# An antibody Fv against an ArsR/SmtB metalloregulator

The target is an ArsR/SmtB family transcription factor from Chromatiales, possibly a single domain of it.

Target sequence: MDLESHPFFHALSDPTRIRCLALLHAHGDLCVCDLTRALDQSQPKISRHLALLRDVGVVQARREGVWMHYHVNRELPAWAKGVLDVALPAFSATPQGRADQLAWADKAERCSPGEVND

Starting antibody Fv: VH: EVQLQQSGADLVKPGASVKLSCTASGFTFTDYDIHWVKQRPEQGLEWIGRIDPEDGGTKYDPKFQGKATITTDTSSNTAYLQLSSLTSEDTAVYYCASRNGYYDSGMDYWGQGTSVTVSS VL: DIQMTQSPASLSASVGETVTITCRASGNIADLLAWYQQKQGKSPQLLVYSNQPPPDGVPSRFSGSGSGTQYSLKINSLQPEDFGSYYCQHYARTPYTFGGGTKLEIK

The predicted pose of the binder on its target:
């Protein structure tokens, strides 16, 4: 993937996308449903932002049954991975980042068995 | 300069509906959530809900589910709060507010409030 | 849903005193809490949020602190214009509930 810096930083310059990336960076491969619940946002909004990240090449998607899953692109150039490795833990230490990690960790708030992927 | 201008006071009868407006200026309307807050006479603030103008997505306090409906018209930079099946408990001042901080702020901007009076 | 318990409900103090208002959340809100001042007949105004220093236009005598479920607003050296009502609100996840409010009166 030939990722140029301008598209990459543009992809990061959104609060919703940063919150998604921070959870993906910390926890690896996540279901859209998990992200929707942890971030307290609508599924169409979360899915649209994840698609934007995928189209630039920052994340990769896969389908598992009825659910779409995302993870940080493991083939990112070293400079881009380096930016994520510095910036995303820093965000996760902020109040919003800590709240997102707590919401993700709470089992009672995860997707129920049988929920349908939009 | 960011401003939230609300519609004028309403006197309405029980059982009716009312639709309040909140017109934004001084910022890109689709960038920020619009929140609605209720304050009954000499009482505290109650969060009703919010709308994301980006996709029209709403969230409500369960106490207002079925009572309140929040919508937007992006062509006029206006958010609306509709209250249905009005009772005396709906008599209050209603504020719109905006969270101009992306994800680490409270509500920076407030409308002037709209008084709704429900009387027999 | 997270409930906010704000205390005291009313408070009398003299100009020059330091006062503290507290809010307790029923669950961890990770510092996502705002404090508002409301003067009689006016809209609420944001004072401080997320334990950050007050934004421009808010006097530095206002400060927020706390963590987890326990939060406080401190007002150093009260001025005549500080009397009015104060509310906390969390914004960790919807519903973004308010505390019950504190009426601060001059004594």
């Amino acid at each position: 993937m030939d990722l140029e810096s301008h598209p990459f930083f543009h992809a990061l310059s959104d609060p919703t996308r940063i919150r998604c990336l921070a959870l993906l960076h910390a926890h690896g491969d996540l279901c859209v449903c998990d992200l929707t619940r942890a971030l307290d946002q609508s599924q169409p909004k979360i899915s649209r932002h994840l698609a934007l990240l995928r189209d630039v090449g920052v994340v990769q998607a896969r389908r598992e049954g009825v659910w779409m899953h995302y993870h940080v692109n493991r083939e990112l150039p070293a400079w881009a991975k380096g930016v994520l490795d510095v910036a995303l833990p820093a965000f996760s230490a902020t109040p919003q980042g800590r709240a997102d990690q707590l919401a993700w960790a709470d089992k009672a708030e995860r997707c129920s068995p049988g929920e349908v992927n939009d | 300069e960011v401003q939230l201008q609300q519609s004028g006071a309403d006197l309405v009868k029980p059982g009716a509906s009312v639709k309040l407006s909140c017109t934004a200026s001084g910022f890109t309307f689709t960038d920020y959530d619009i929140h609605w807050v209720k304050q009954r006479p000499e009482q505290g603030l109650e969060w009703i809900g919010r709308i994301d103008p980006e996709d029209g997505g709403t969230k409500y306090d369960p106490k207002f589910q079925g009572k309140a409906t929040i919508t937007t018209d992006t062509s006029s930079n206006t958010a609306y709060l509709q209250l249905s099946s009005l009772t005396s408990e709906d008599t209050a001042v209603y504020y719109c507010a905006s969270r101009n901080g992306y994800y680490d702020s409270g509500m920076d901007y407030w409308g002037q409030g709209t008084s709704v009076t429900v009387s027999s | 849903d997270i409930q906010m318990t704000q205390s005291p409900a009313s408070l009398s103090a003299s100009v020059g005193e330091t006062v503290t208002i507290t809010c307790r959340a029923s669950g961890n809100i990770a510092d996502l809490l705002a404090w508002y001042q409301q003067k009689q007949g006016k809209s609420p105004q944001l004072l401080v949020y997320s334990n950050q220093p007050p934004p421009d236009g808010v006097p530095s005598r206002f400060s927020g602190s706390g963590s987890g479920t326990q939060y406080s607003l401190k007002i150093n050296s009260l001025q005549p214009e500080d009397f009015g009502s104060y509310y906390c609100q969390h914004y960790a996840r919807t519903p973004y509930t308010f505390g019950g409010g504190t009426k601060l009166e001059i004594k």

The site has two main patches. One runs from target D40 and S42 to the basic helix residues K45 and R48, which face the acidic CDR-H2 loop of the heavy chain. The other, around target P95, Q96, R98 and A99, meets CDR-H3 and the light chain, while target P15 also supports CDR-H3.

All structures and binding changes here are computational predictions, not observations. Binder residues are labelled heavy or light and numbered sequentially along each chain. Each mutant is compared with the working design, the best so far.

## 1. Heavy R50Q/light N28D

If heavy R50Q/light N28D were made, binding would probably be severely compromised. Heavy R50 only grazes target D40, as light N28 does target L102, yet the mutant has no reliable pose. Both changes make the binder more negative, which may matter near D40, but such faint contacts do not explain the loss.

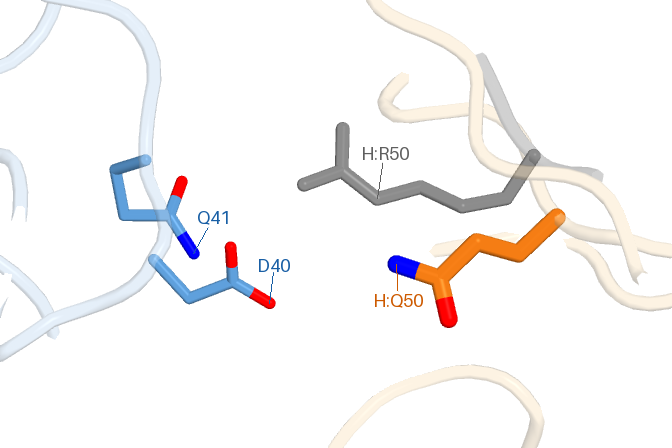
Heavy R50Q near target D40 and Q41, with the old side chain gray, the new one orange and target residues blue. Only one of the repeated predictions is pictured each time, with dashes for its possible hydrogen bonds; the text follows the consensus of the predictions, so the two can differ.

## 2. Heavy Y103R/light L32S

Heavy Y103R/light L32S is predicted to weaken binding greatly. Heavy Y103 lies against target P15, F91 and Q96, and light L32 against target P95, Q96 and A99. The mutant cannot be placed with confidence. Charged arginine and small serine may cover these largely nonpolar surfaces poorly, though their effects cannot be separated.

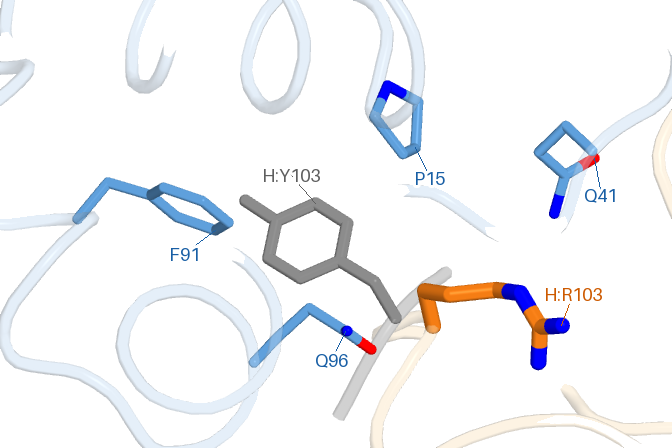
Heavy Y103R overlaid among target P15, Q41, F91 and Q96.

## 3. Light A30Y

Predicted binding after light A30Y is much weaker. The alanine methyl in CDR-L1 rests on target A99, and with tyrosine no dependable pose emerges. The ring probably needs more room than this close approach to the helix allows.

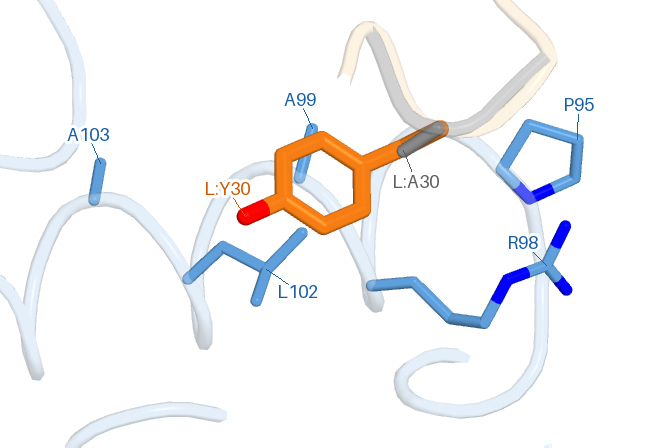
Light A30Y overlaid beside target P95, R98, A99, L102 and A103.

## 4. Heavy D55L

With heavy D55L, binding would probably suffer badly. The aspartate hydrogen-bonds to target S42, near K45 and R48, whereas the leucine mutant has no convincing pose. Leucine offers neither a hydrogen-bond acceptor nor a negative charge, a likely mismatch for this basic patch.

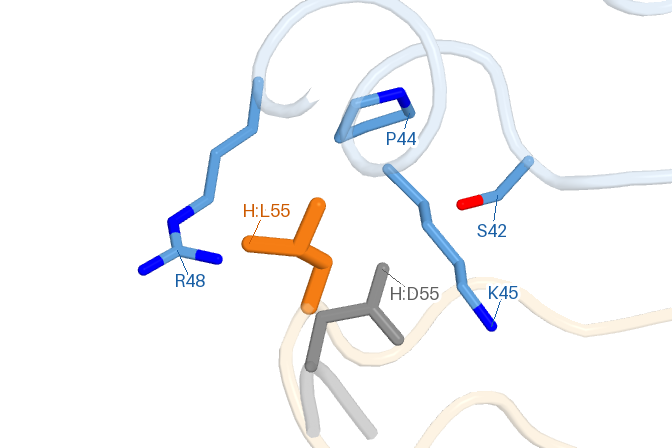
Heavy D55L with target S42, P44, K45 and R48.

## 5. Heavy Y103V/light R93K

Heavy Y103V/light R93K sharply weakens predicted binding, leaving the pose uncertain. Valine lacks the broad ring that heavy Y103 lays on target P15, F91 and Q96. Lysine keeps the charge of light R93 but may not reach its salt-bridge partner, target E109. Either change could be responsible.

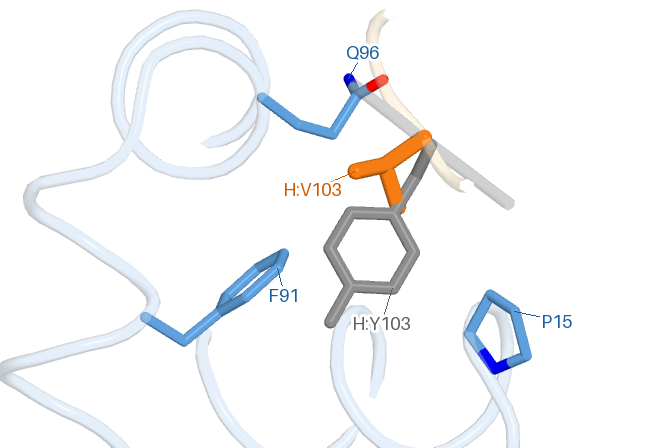
Heavy Y103V with target P15, F91 and Q96.

## 6. Light L32V

Binding after light L32V is expected to be far weaker. Leucine spans target P95, Q96 and A99, while valine yields no trustworthy pose. Valine is also nonpolar, but it is shorter and branches nearer the backbone, suggesting that reach and shape matter here.

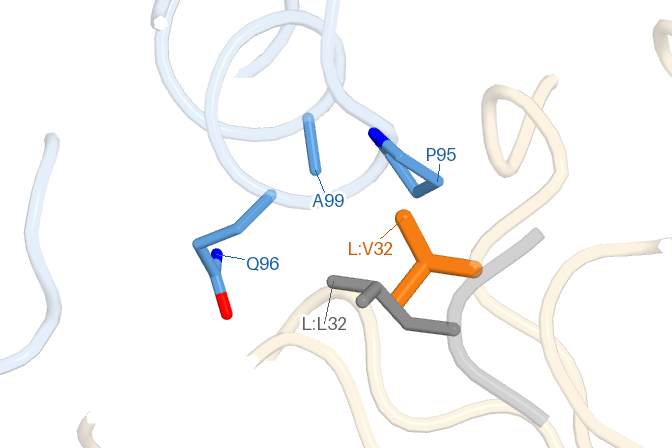
Light L32V with target P95, Q96 and A99.

## 7. Heavy D52L/D55I

If heavy D52L/D55I were made, binding would probably be heavily impaired. The changes remove a salt bridge to target K45 and the hydrogen bond to target S42, and no clear pose remains. As with heavy D55L, hydrocarbon seems a poor substitute for carboxylate here.

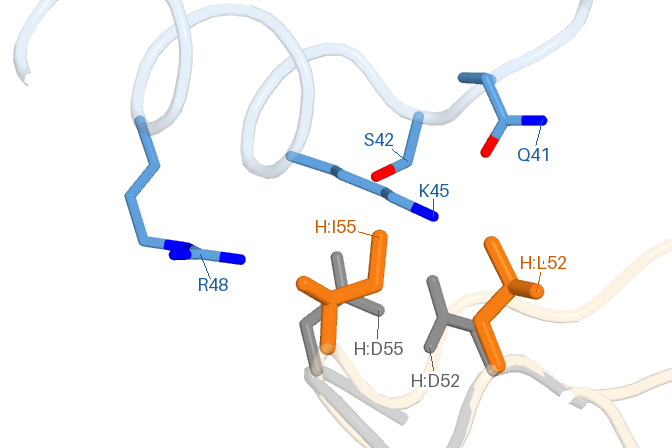
Heavy D52L/D55I overlaid near target Q41, S42, K45 and R48.

## 8. Heavy D55E/D104E

Heavy D55E/D104E leaves predicted binding about unchanged. Heavy E55 keeps the bond to target S42 and also leans on K45. Heavy D104 hydrogen-bonds to the backbone of target Q96; E104 instead bonds to Q96 through its own backbone and packs against it. Preserved charges may explain the tolerance, and the starting Fv remains the working design.

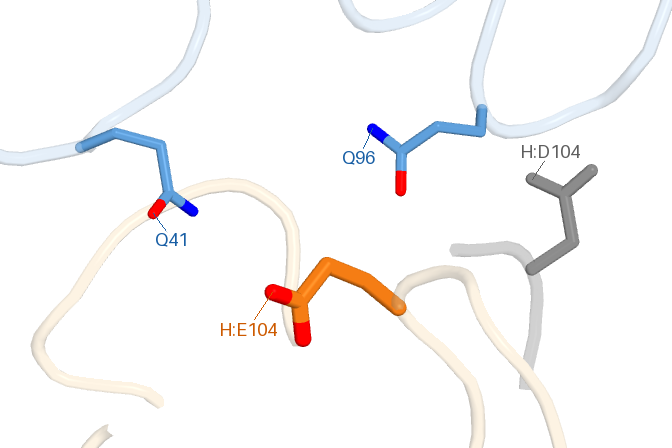
Heavy D104E in an overlay with target Q41 and Q96.

## 9. Heavy D104E

Predicted binding after heavy D104E alone is stronger. The longer side chain trades the hydrogen bond to the target Q96 backbone for packing against that residue. Elsewhere, heavy R50 gains a hydrogen bond to the backbone of target D40 and heavy K59 settles against D40, while heavy Y103 loses contact with target F91 and Q96.

The benefit may come from this wider adjustment, and heavy D55E apparently offset it in the previous mutant. Heavy D104E enters the working design.

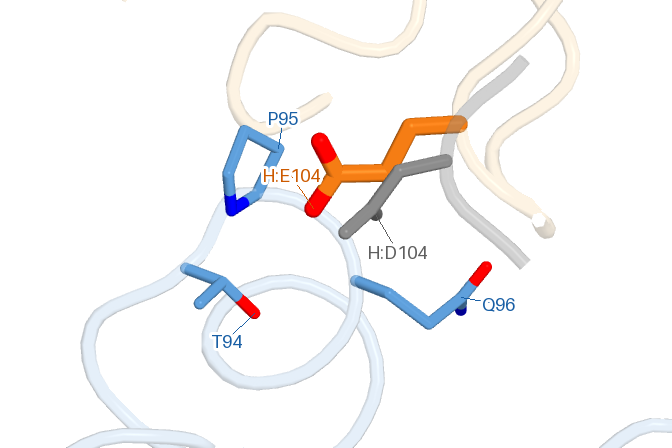
Heavy D104E with target T94, P95 and Q96.

## 10. Heavy D55G/light Y96P

With heavy D55G/light Y96P, binding would probably be compromised. Glycine gives up the bond to target S42, and proline loses the tyrosine's marginal contact with target D40. Heavy Y103 gains packing on target R19 and F91, but heavy K59, light D31 and light L32 each lose some. The missing carboxylate is a plausible cause, although either change could also reshape its loop.

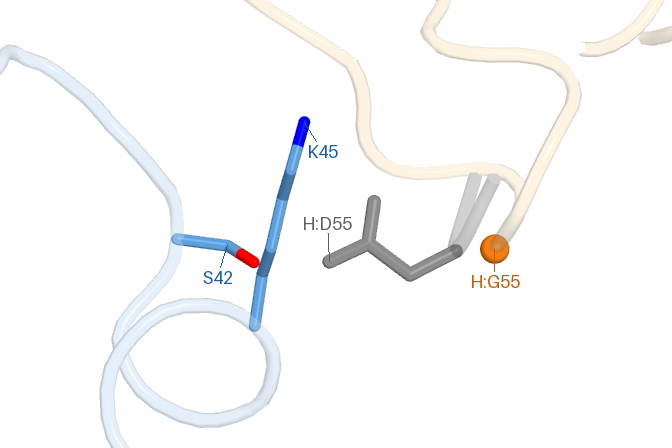
Heavy D55G with target S42 and K45.

## 11. Light A30S

Light A30S is predicted to weaken binding. In the working design, alanine sits against target R98 and A99; serine makes no lasting contact, and the binder adopts another pose. Even an added hydroxyl may be unwelcome in this snug spot.

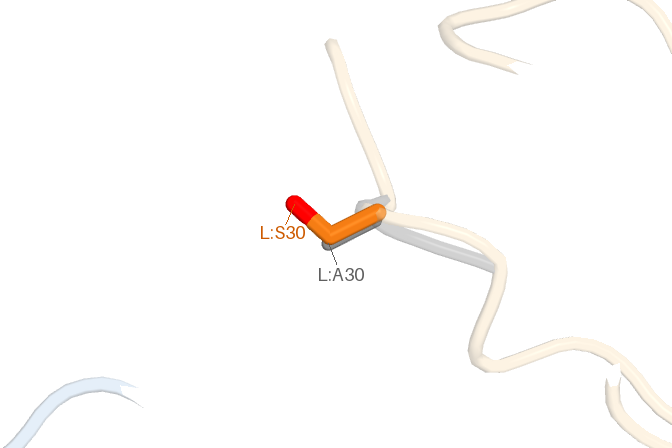
Light A30S in an overlay, with no target residue close enough to be drawn.

## 12. Heavy E54D/light A30E

Modelled binding after heavy E54D/light A30E is much weaker. Heavy E54 forms salt bridges with target K45 and R48 and a hydrogen bond with H49, whereas the shorter aspartate only brushes K45 and R48. The pose changes, and light E30 leaves target R98 and A99 to skim A61. Lost reach and added bulk may both contribute.

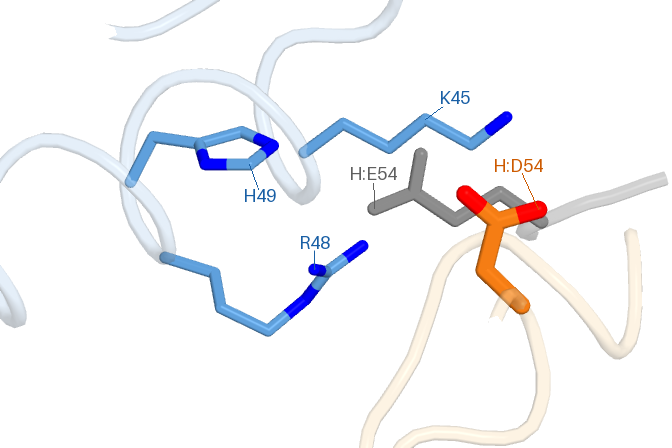
Heavy E54D with target K45, R48 and H49.

## 13. Light D31T

If light D31T were made, binding would probably fall steeply. Aspartate rests on target P95 and forms a salt bridge with R98. Neutral threonine cannot supply that pairing, which may be why the mutant has no well-defined pose.

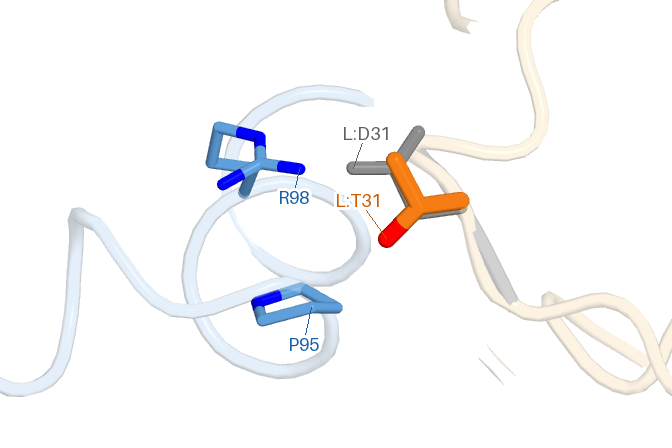
Light D31T overlaid beside target P95 and R98.

## 14. Heavy G101K/light S50N

Heavy G101K/light S50N strengthens predicted binding. Heavy K101, like the glycine, hardly meets target P15. Light N50 just reaches target P95, where serine has no steady contact in the working design.

The larger shifts lie elsewhere: salt bridges form from heavy D55 to target R48 and from light R93 to target E109, and heavy K59 packs against target Q41. Heavy E54 loses its hold on target K45 and H49. The effect seems indirect and cannot be assigned to either change; both join the working design.

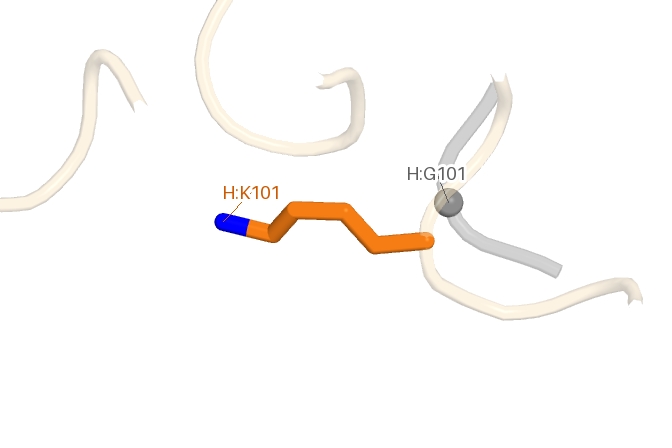
Heavy G101K, with no target residue close enough to be drawn.

## 15. Heavy G57D/light L32N

Binding after heavy G57D/light L32N is predicted to be stronger. Where glycine has no steady contact, heavy D57 hydrogen-bonds to target S42 and lies against K45. Light N32 gives up leucine's contact with target Q96 but stays on P95 and hydrogen-bonds to its backbone. Unlike serine or valine, asparagine roughly preserves leucine's reach and branching.

Heavy D55 gains a salt bridge to target K45, and light R93 one to target D106, while heavy E104 releases target Q96 and light A30 leaves target A99. The new polar contacts plausibly outweigh these losses. Neither change is tested alone, and both are kept.

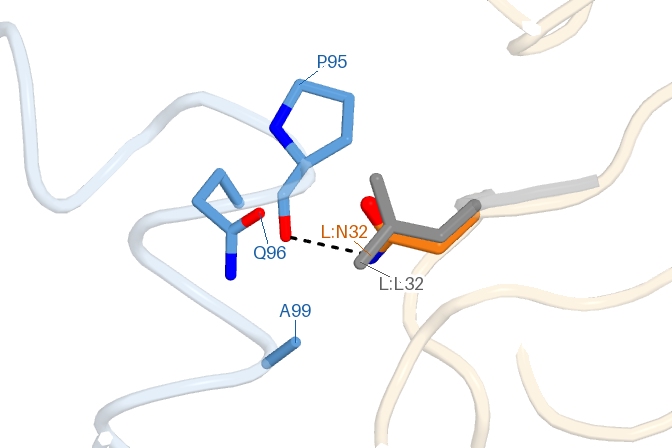
Light L32N with target P95, Q96 and A99.

## The resulting design

The best design combines heavy G57D/G101K/D104E with light L32N/S50N. It is predicted to bind far better than the starting Fv, with a confidently modelled interface.

Final sequence: VH: EVQLQQSGADLVKPGASVKLSCTASGFTFTDYDIHWVKQRPEQGLEWIGRIDPEDGDTKYDPKFQGKATITTDTSSNTAYLQLSSLTSEDTAVYYCASRNKYYESGMDYWGQGTSVTVSS VL: DIQMTQSPASLSASVGETVTITCRASGNIADNLAWYQQKQGKSPQLLVYNNQPPPDGVPSRFSGSGSGTQYSLKINSLQPEDFGSYYCQHYARTPYTFGGGTKLEIK

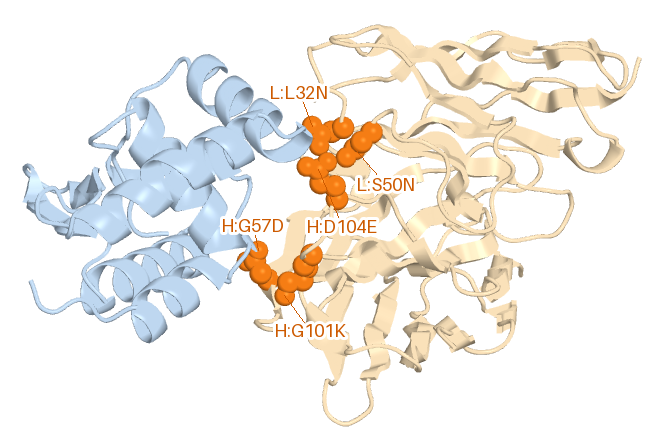
The whole final complex, with the target pale blue, the binder pale orange and side chains that differ from the start as orange spheres.

## What the target wants

The predictions favor an acidic CDR-H2 facing target S42, K45 and R48, supplied by heavy D52, D55 and D57. Heavy E54 is less certain, since it ends up near the like charge of target D14. Target D40 takes a salt bridge from heavy K59 and hydrogen bonds from light T94.

At the other patch, they favor close packing around target P95 by heavy E104 and light D31, N32 and N50, with N32 also bonding to the backbone. Light D31 supplies an acid for target R98, light R93 a base for target D106, and heavy Y102 a ring for target P15.

The models disfavor nonpolar replacements for the CDR-H2 acids, enlarging light A30, shortening light residue 32 and neutralizing light D31. Replacing heavy Y103 also looks risky, though that evidence comes only from paired changes.